# Side-chain replacements in a minibinder against a bacterial thioredoxin

The site on this thioredoxin from a Gemmatimonadales bacterium mixes nonpolar side chains with acidic, basic and amide groups across helices and loops. A binder has to cover the nonpolar surface while compensating polar groups for the water they lose.

Target sequence: MPGGELEGVLRDSDVPVVVDFFATWCGPCAWIVPTLRSLAETHGSRVRILKIDVDEAPDLALNYRIASVPTVILFHRGTEAGRSVGVEPERVQKMVNAAVEGAPGS

Starting 72-residue minibinder: GEKEEILKKKLKESARNQPAFRESMEEFVRLGEGSKSAEQYAKSAAFFFRKQGVNYSEEEMLKIIREVLKEL

Backbone model:
Amino acid sequence: MPGGELEGVLRDSDVPVVVDFFATWCGPCAWIVPTLRSLAETHGSRVRILKIDVDEAPDLALNYRIASVPTVILFHRGTEAGRSVGVEPERVQKMVNAAVEGAPGS
Amino acid sequence: GEKEEILKKKLKESARNQPAFRESMEEFVRLGEGSKSAEQYAKSAAFFFRKQGVNYSEEEMLKIIREVLKEL
């Protein structure tokens, strides 16, 4: 996904957006995926989950100050609402659940 | 060389099209070499430089980024 395209998605989204920054050479990056899959199943359309390979979109790594992978960033209403560096499944669950469950109509 | 010129062109394109990219380059330059914050920006920038086939040091990346910012 081109960098300008991500910015538009984040700005225009009505729901929290979770972005998983990963790389194919990063073994630990696979360990956060089950947590993201579970959140997607739990929350359905109330959350949007994107995966970005930093080698395919290295401009985004600089845009969002990704110094290592995996890094998961939670965006809400176009701004960063939380960030998890490394494999922290409980932190990711907590921040995403809080953002989605605080939204109107949930 | 040729790789460096292609790299500078790509950096300019990203900075012109993405305000966040330009802002990150500007902050990296403002912080300069040696701080913990600069090291984080250097690691972030390294993904871009490696995509272009170069593995530059923090100092070398800053040199290129400074040149690009002057040319924007």

All structures here are computer models, and every effect on binding is predicted from them rather than measured. Each variant is built from and compared with the parent, the best design up to that point.

## 1. Q18->E and P19->T

Binder Q18, in a loop, touches target G3 and hydrogen-bonds to D59 and N63, while binder P19 grazes target E7. With both replaced, the modelled interaction gets much weaker, and no reliable pose emerges. Glutamate may be repelled by target D59, although losing the proline could also matter.

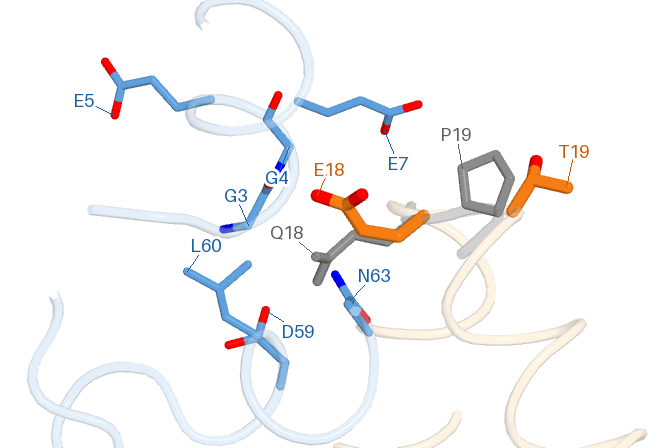
Q18->E and P19->T overlaid on the parent's pose near target G3, E7, D59 and N63, with old side chains gray, new ones orange and target residues blue. Dashes in these pictures mark polar contacts in a single prediction; the description keeps to bonds found in a majority of the models.

## 2. E59->K

Binder E59, in helix 4, has no persistent contact with the target. Reversing its charge greatly weakens the modelled interaction. The lysine has no persistent contact either, so the contacts leave this result unexplained.

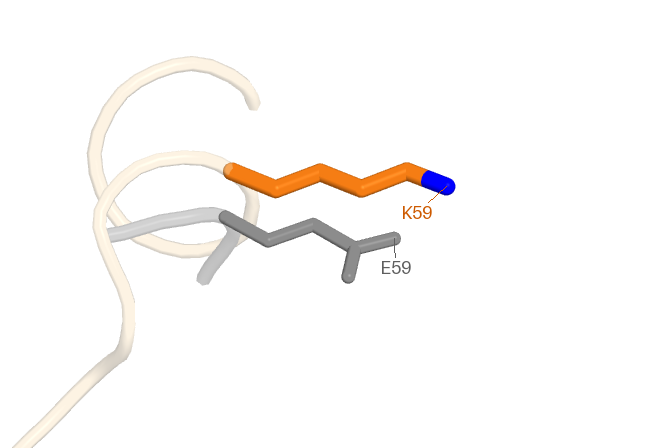
Binder E59->K, with no target residue near enough to draw.

## 3. Y41->F and F47->N

In binder helix 3, Y41 rests on target R65, and F47 covers target V54, P58 and A61. The modelled interaction becomes far weaker, leaving the binder's placement uncertain. Asparagine probably suits that nonpolar patch poorly, but its effect cannot be separated from the loss of the tyrosine hydroxyl.

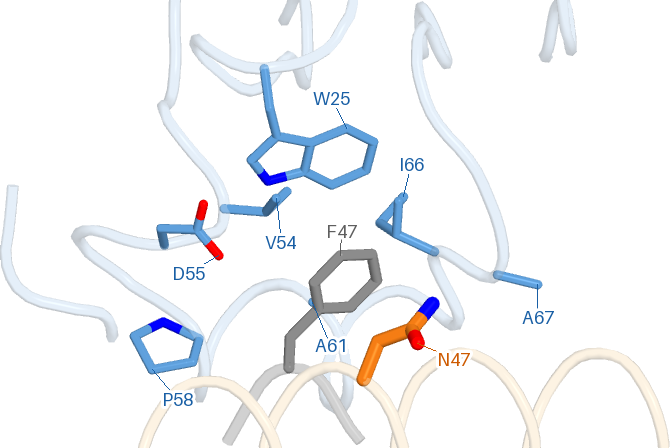
F47->N overlaid on the parent's pose near target V54, P58 and A61.

## 4. S24->D

Binder S24, in helix 2, touches target L62 and hydrogen-bonds to its backbone. Aspartate makes the modelled interaction much weaker and yields no dependable pose. A likely reason is that a carboxylate cannot donate a hydrogen bond to a backbone carbonyl.

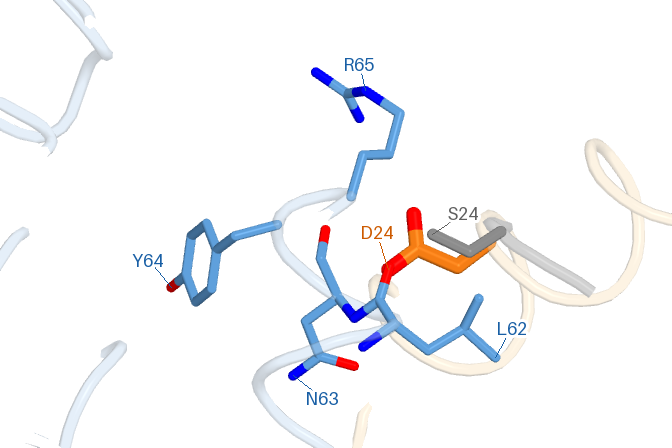
S24->D overlaid on the parent's pose near target L62, N63, Y64 and R65.

## 5. F21->H and F48->M

Binder F21 lies against target D59, L62 and N63, with its backbone hydrogen-bonded to N63; binder F48 meets target P58 and D59. The modelled interaction weakens sharply, and the pose is unresolved. A more polar ring and a flexible chain may cover this helix less well than two phenyl rings.

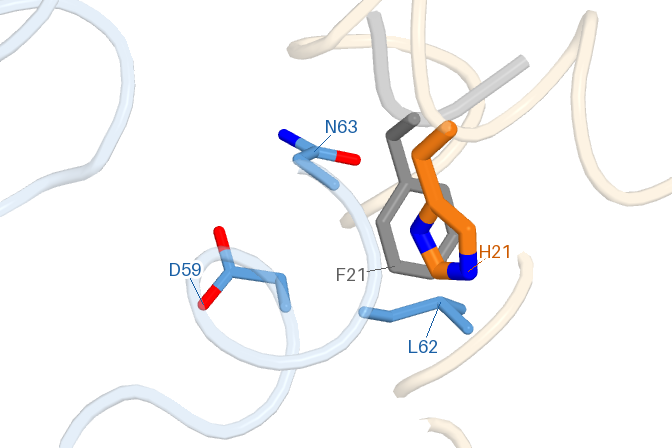
F21->H beside target D59, L62 and N63.

## 6. S24->N

Asparagine replaces the binder serine that contacts target L62 and bonds to its backbone. The modelled interaction gets stronger, and this variant becomes the parent.

Binder N24 hydrogen-bonds to the backbones of target L62 and N63 and sits against L62 and R65, while binder F21 loses its packing against N63. Asparagine resembles aspartate in size but is neutral and can donate hydrogen bonds. Their opposite outcomes suggest that the extra reach helps when it brings a donor to the target backbone.

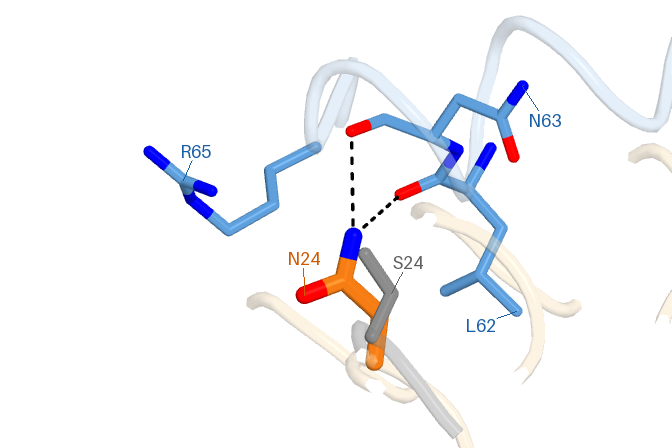
S24->N beside target L62, N63 and R65.

## 7. F21->W

Binder F21 now rests on target D59 and L62 and keeps its backbone bond to N63. With tryptophan, the modelled interaction is far weaker. No clear pose forms, possibly because the larger ring does not fit between the helices.

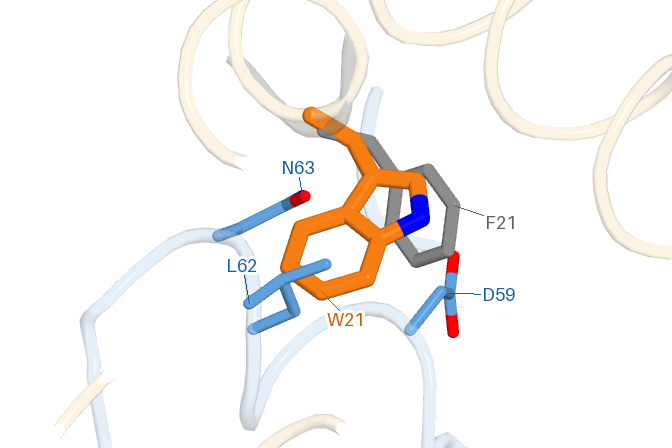
F21->W overlaid on the parent's pose near target D59, L62 and N63.

## 8. A45->W and K51->S

Binder A45 only brushes target L62, while binder K51 lies along target P58 and hydrogen-bonds to the D55 backbone. Together the replacements weaken the modelled interaction greatly, and the binder cannot be placed reliably. Tryptophan may crowd the interface, and serine is probably too short to keep the lysine's contacts.

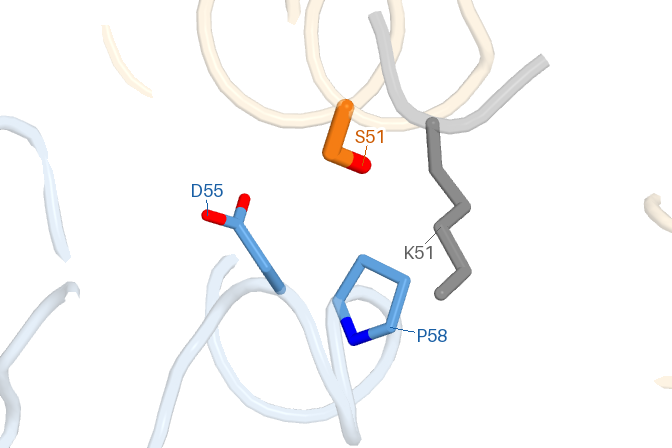
K51->S overlaid on the parent's pose near target D55 and P58.

## 9. F21->V and K51->Y

This variant replaces the binder ring over target D59 and L62 and the lysine that reaches target D55 and P58. A much weaker modelled interaction follows, without a trustworthy pose. Valine may leave a gap, or tyrosine may be too rigid to follow the lysine's path.

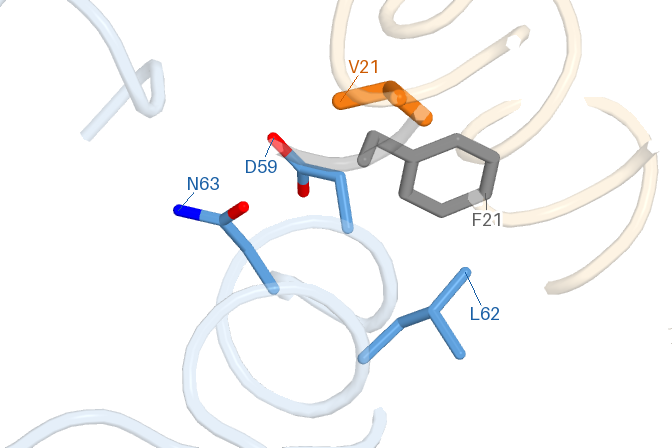
F21->V beside target D59, L62 and N63.

## 10. M25->F and F48->W

Binder M25 makes marginal contact with target L62, and binder F48 covers target P58 and D59. Enlarging both leaves the modelled interaction much weaker.

Binder F25 now meets target L62, and W48 touches target P58 and L62 and hydrogen-bonds to D59. However, the binder shifts: its N24 and S44 lose their packing against target L62, and its K43 leaves target A67. The added bulk appears to gain local contacts at the expense of the overall fit.

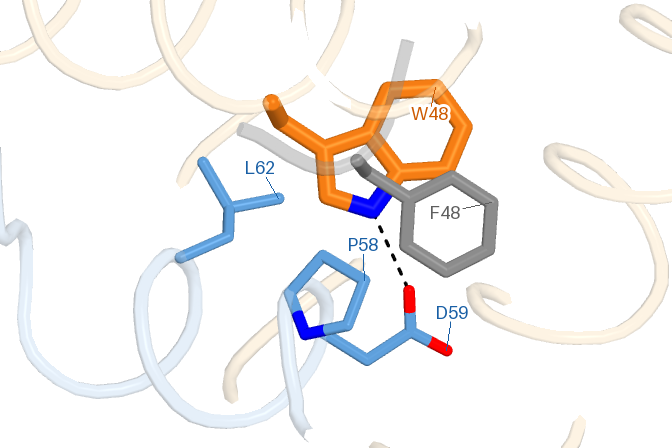
F48->W beside target P58, D59 and L62.

## 11. Y41->W and S44->T

Binder Y41 leans on target R65, while binder S44 sits against target L62 and R65 and hydrogen-bonds to the I66 backbone. The modelled interaction gets far weaker, and the pose becomes uncertain. Threonine keeps a hydroxyl, so crowding by its extra methyl or by the tryptophan is a plausible cause.

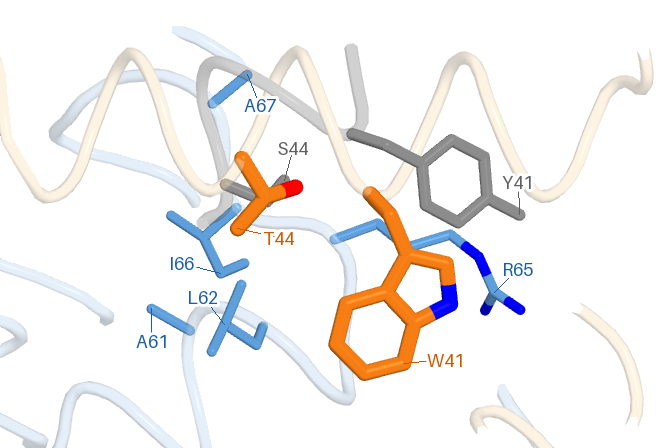
S44->T and Y41->W near target L62, R65 and I66.

## 12. A20->L and K43->R

Binder A20 touches target N63, and binder K43 touches target A67. This pair strengthens the modelled interaction, and both replacements join N24 in the parent.

Binder L20 keeps the N63 contact and also reaches target Y64, while R43 stays on target A67. Leucine's added nonpolar contact with the tyrosine is a reasonable explanation, but neither replacement is tested alone, so the gain belongs to the pair.

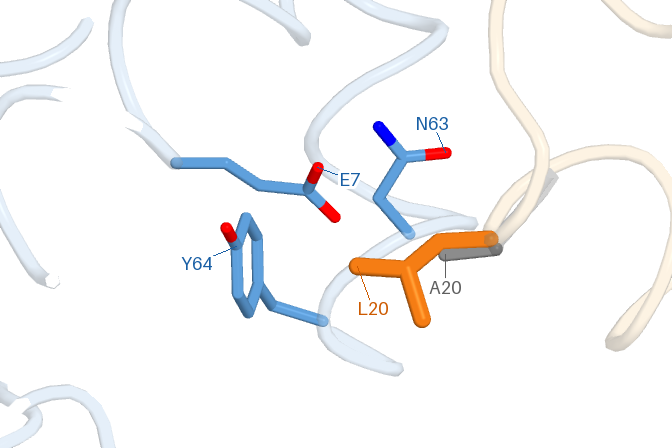
A20->L beside target E7, N63 and Y64.

## 13. A45->G and F47->L

Binder A45 skims target L62, and binder F47 spans target V54, P58 and A61. With the smaller residues, the modelled interaction is much weaker and has no well-defined pose. Glycine may destabilize helix 3, and leucine, though nonpolar, may cover the patch less fully.

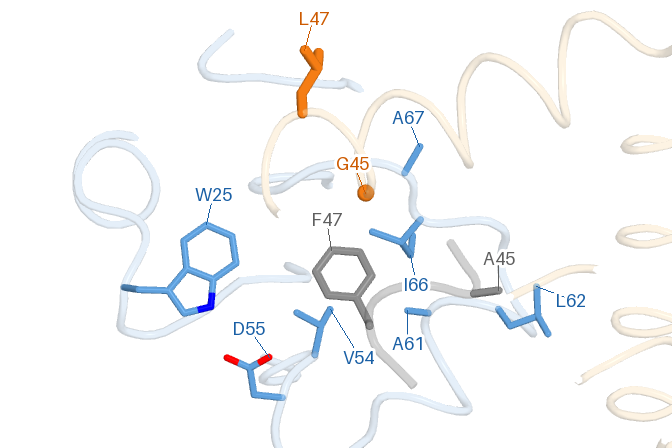
F47->L and A45->G overlaid on the parent's pose near target V54, A61 and L62.

## 14. Q18->N and R43->V

In this parent, Q18 touches target G3 and D59 and hydrogen-bonds to D59 and N63, while R43 meets target A67. Shortening both greatly weakens the modelled interaction. No reliable placement is found, perhaps because one or both side chains fall short of their partners.

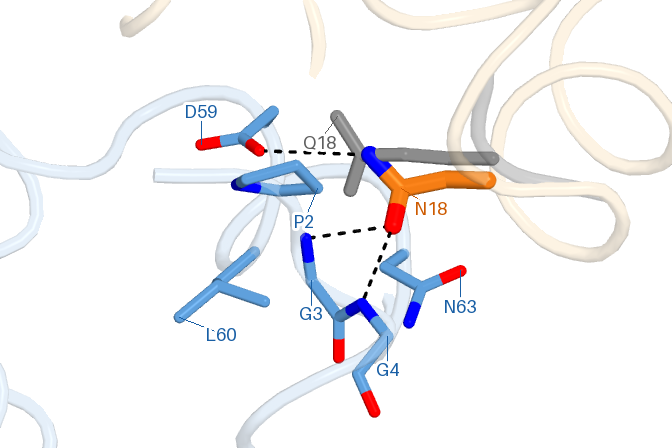
Q18->N near target G3, D59 and N63.

## 15. Q18->R and F48->K

Binder Q18 bonds to target D59 and N63, and binder F48 lies over target P58 and D59. The modelled interaction becomes far weaker, with no convincing pose. Any attraction to the acidic D59 apparently fails to make up for removing the amide and the ring.

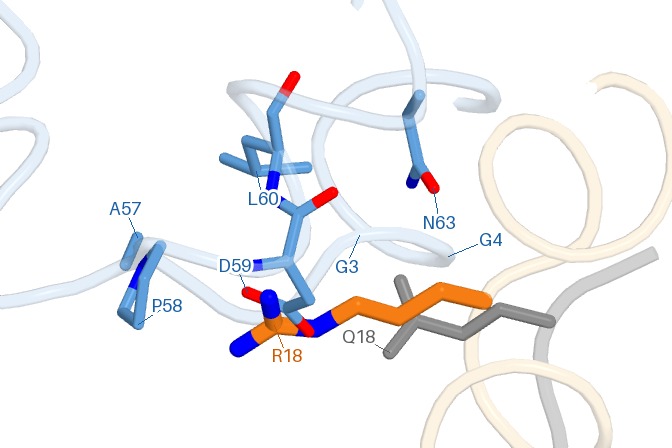
Q18->R overlaid on the parent's pose near target G3, D59 and N63.

## 16. F21->Q

Glutamine replaces the binder phenylalanine resting on target D59 and L62. The modelled interaction weakens sharply, and the binder's position is unresolved. Taken with the histidine, tryptophan and valine variants, this suggests that both size and nonpolar character matter here.

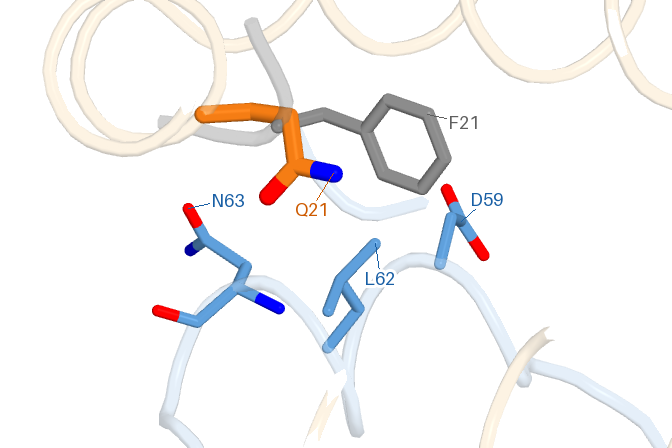
F21->Q beside target D59, L62 and N63.

## 17. L20->M

Binder L20 contacts target N63 and Y64. With methionine the modelled interaction gets weaker, so leucine stays. The same target residues are touched, so the contacts do not explain the difference; the more flexible methionine may cost more to hold in place.

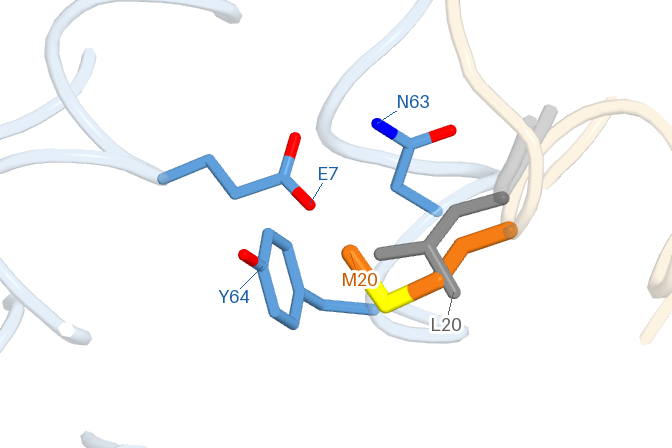
L20->M beside target E7, N63 and Y64.

## 18. Q18->T and S44->Y

Binder Q18 hydrogen-bonds to target D59 and N63, while binder S44 bonds to the target I66 backbone beside L62 and R65. The result is a much weaker modelled interaction that lacks a dependable pose. Threonine may be too short for the glutamine's bonds, and tyrosine too large for the serine's space.

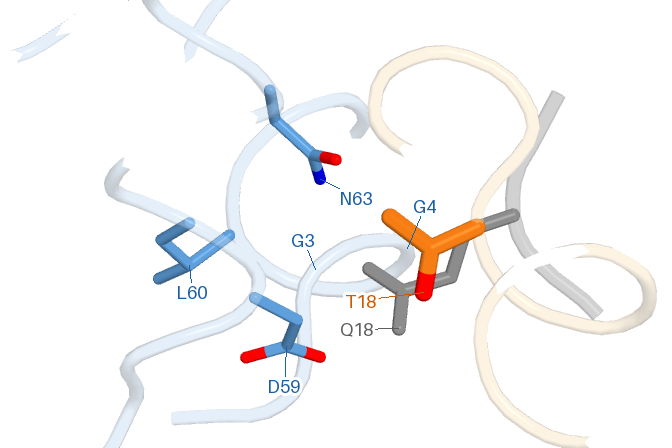
Q18->T overlaid on the parent's pose near target G3, D59 and N63.

## Final design and target preferences

The best design is variant 12, which carries A20->L, S24->N and K43->R. Its modelled interaction is much stronger than that of the starting design, and its interface is predicted with confidence.

Final sequence: GEKEEILKKKLKESARNQPLFRENMEEFVRLGEGSKSAEQYARSAAFFFRKQGVNYSEEEMLKIIREVLKEL

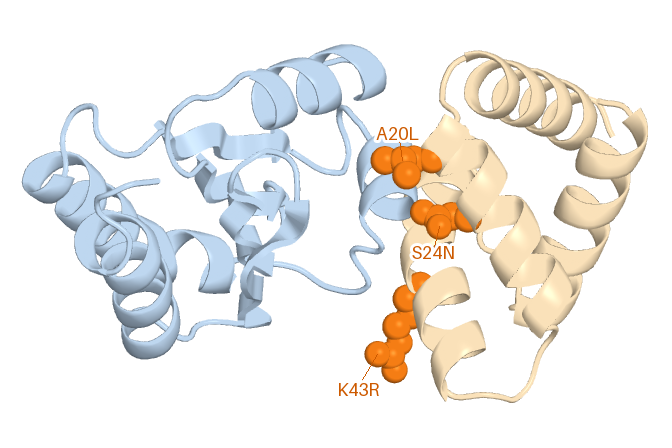
The final complex, with the target pale blue, the binder pale orange and the side chains from A20->L, S24->N and K43->R as orange spheres.

The predictions favor a binder that covers the target surface around P58 and L62 with phenylalanines at binder positions 21, 47 and 48. The evidence is most direct for F21, since the other two change only in pairs. At position 20, leucine is preferred to methionine against target N63 and Y64. Binder Y41 and R43 extend the contact to target R65 and A67, though their separate contributions are untested.

The favored polar side chains can all donate hydrogen bonds, mostly to the target backbone: binder N24 bonds to L62 and N63, S44 to I66, and K51 to D55. Binder Q18 adds a long, neutral amide beside target D59 and N63.

The predictions argue against aspartate at binder position 24, a larger or polar residue at 21 and, for unclear reasons, lysine at 59. Paired replacements also suggest avoiding charged or shorter residues at 18, smaller ones at 47, loss of the lysine at 51, and extra bulk at 25, 41, 44, 45 or 48.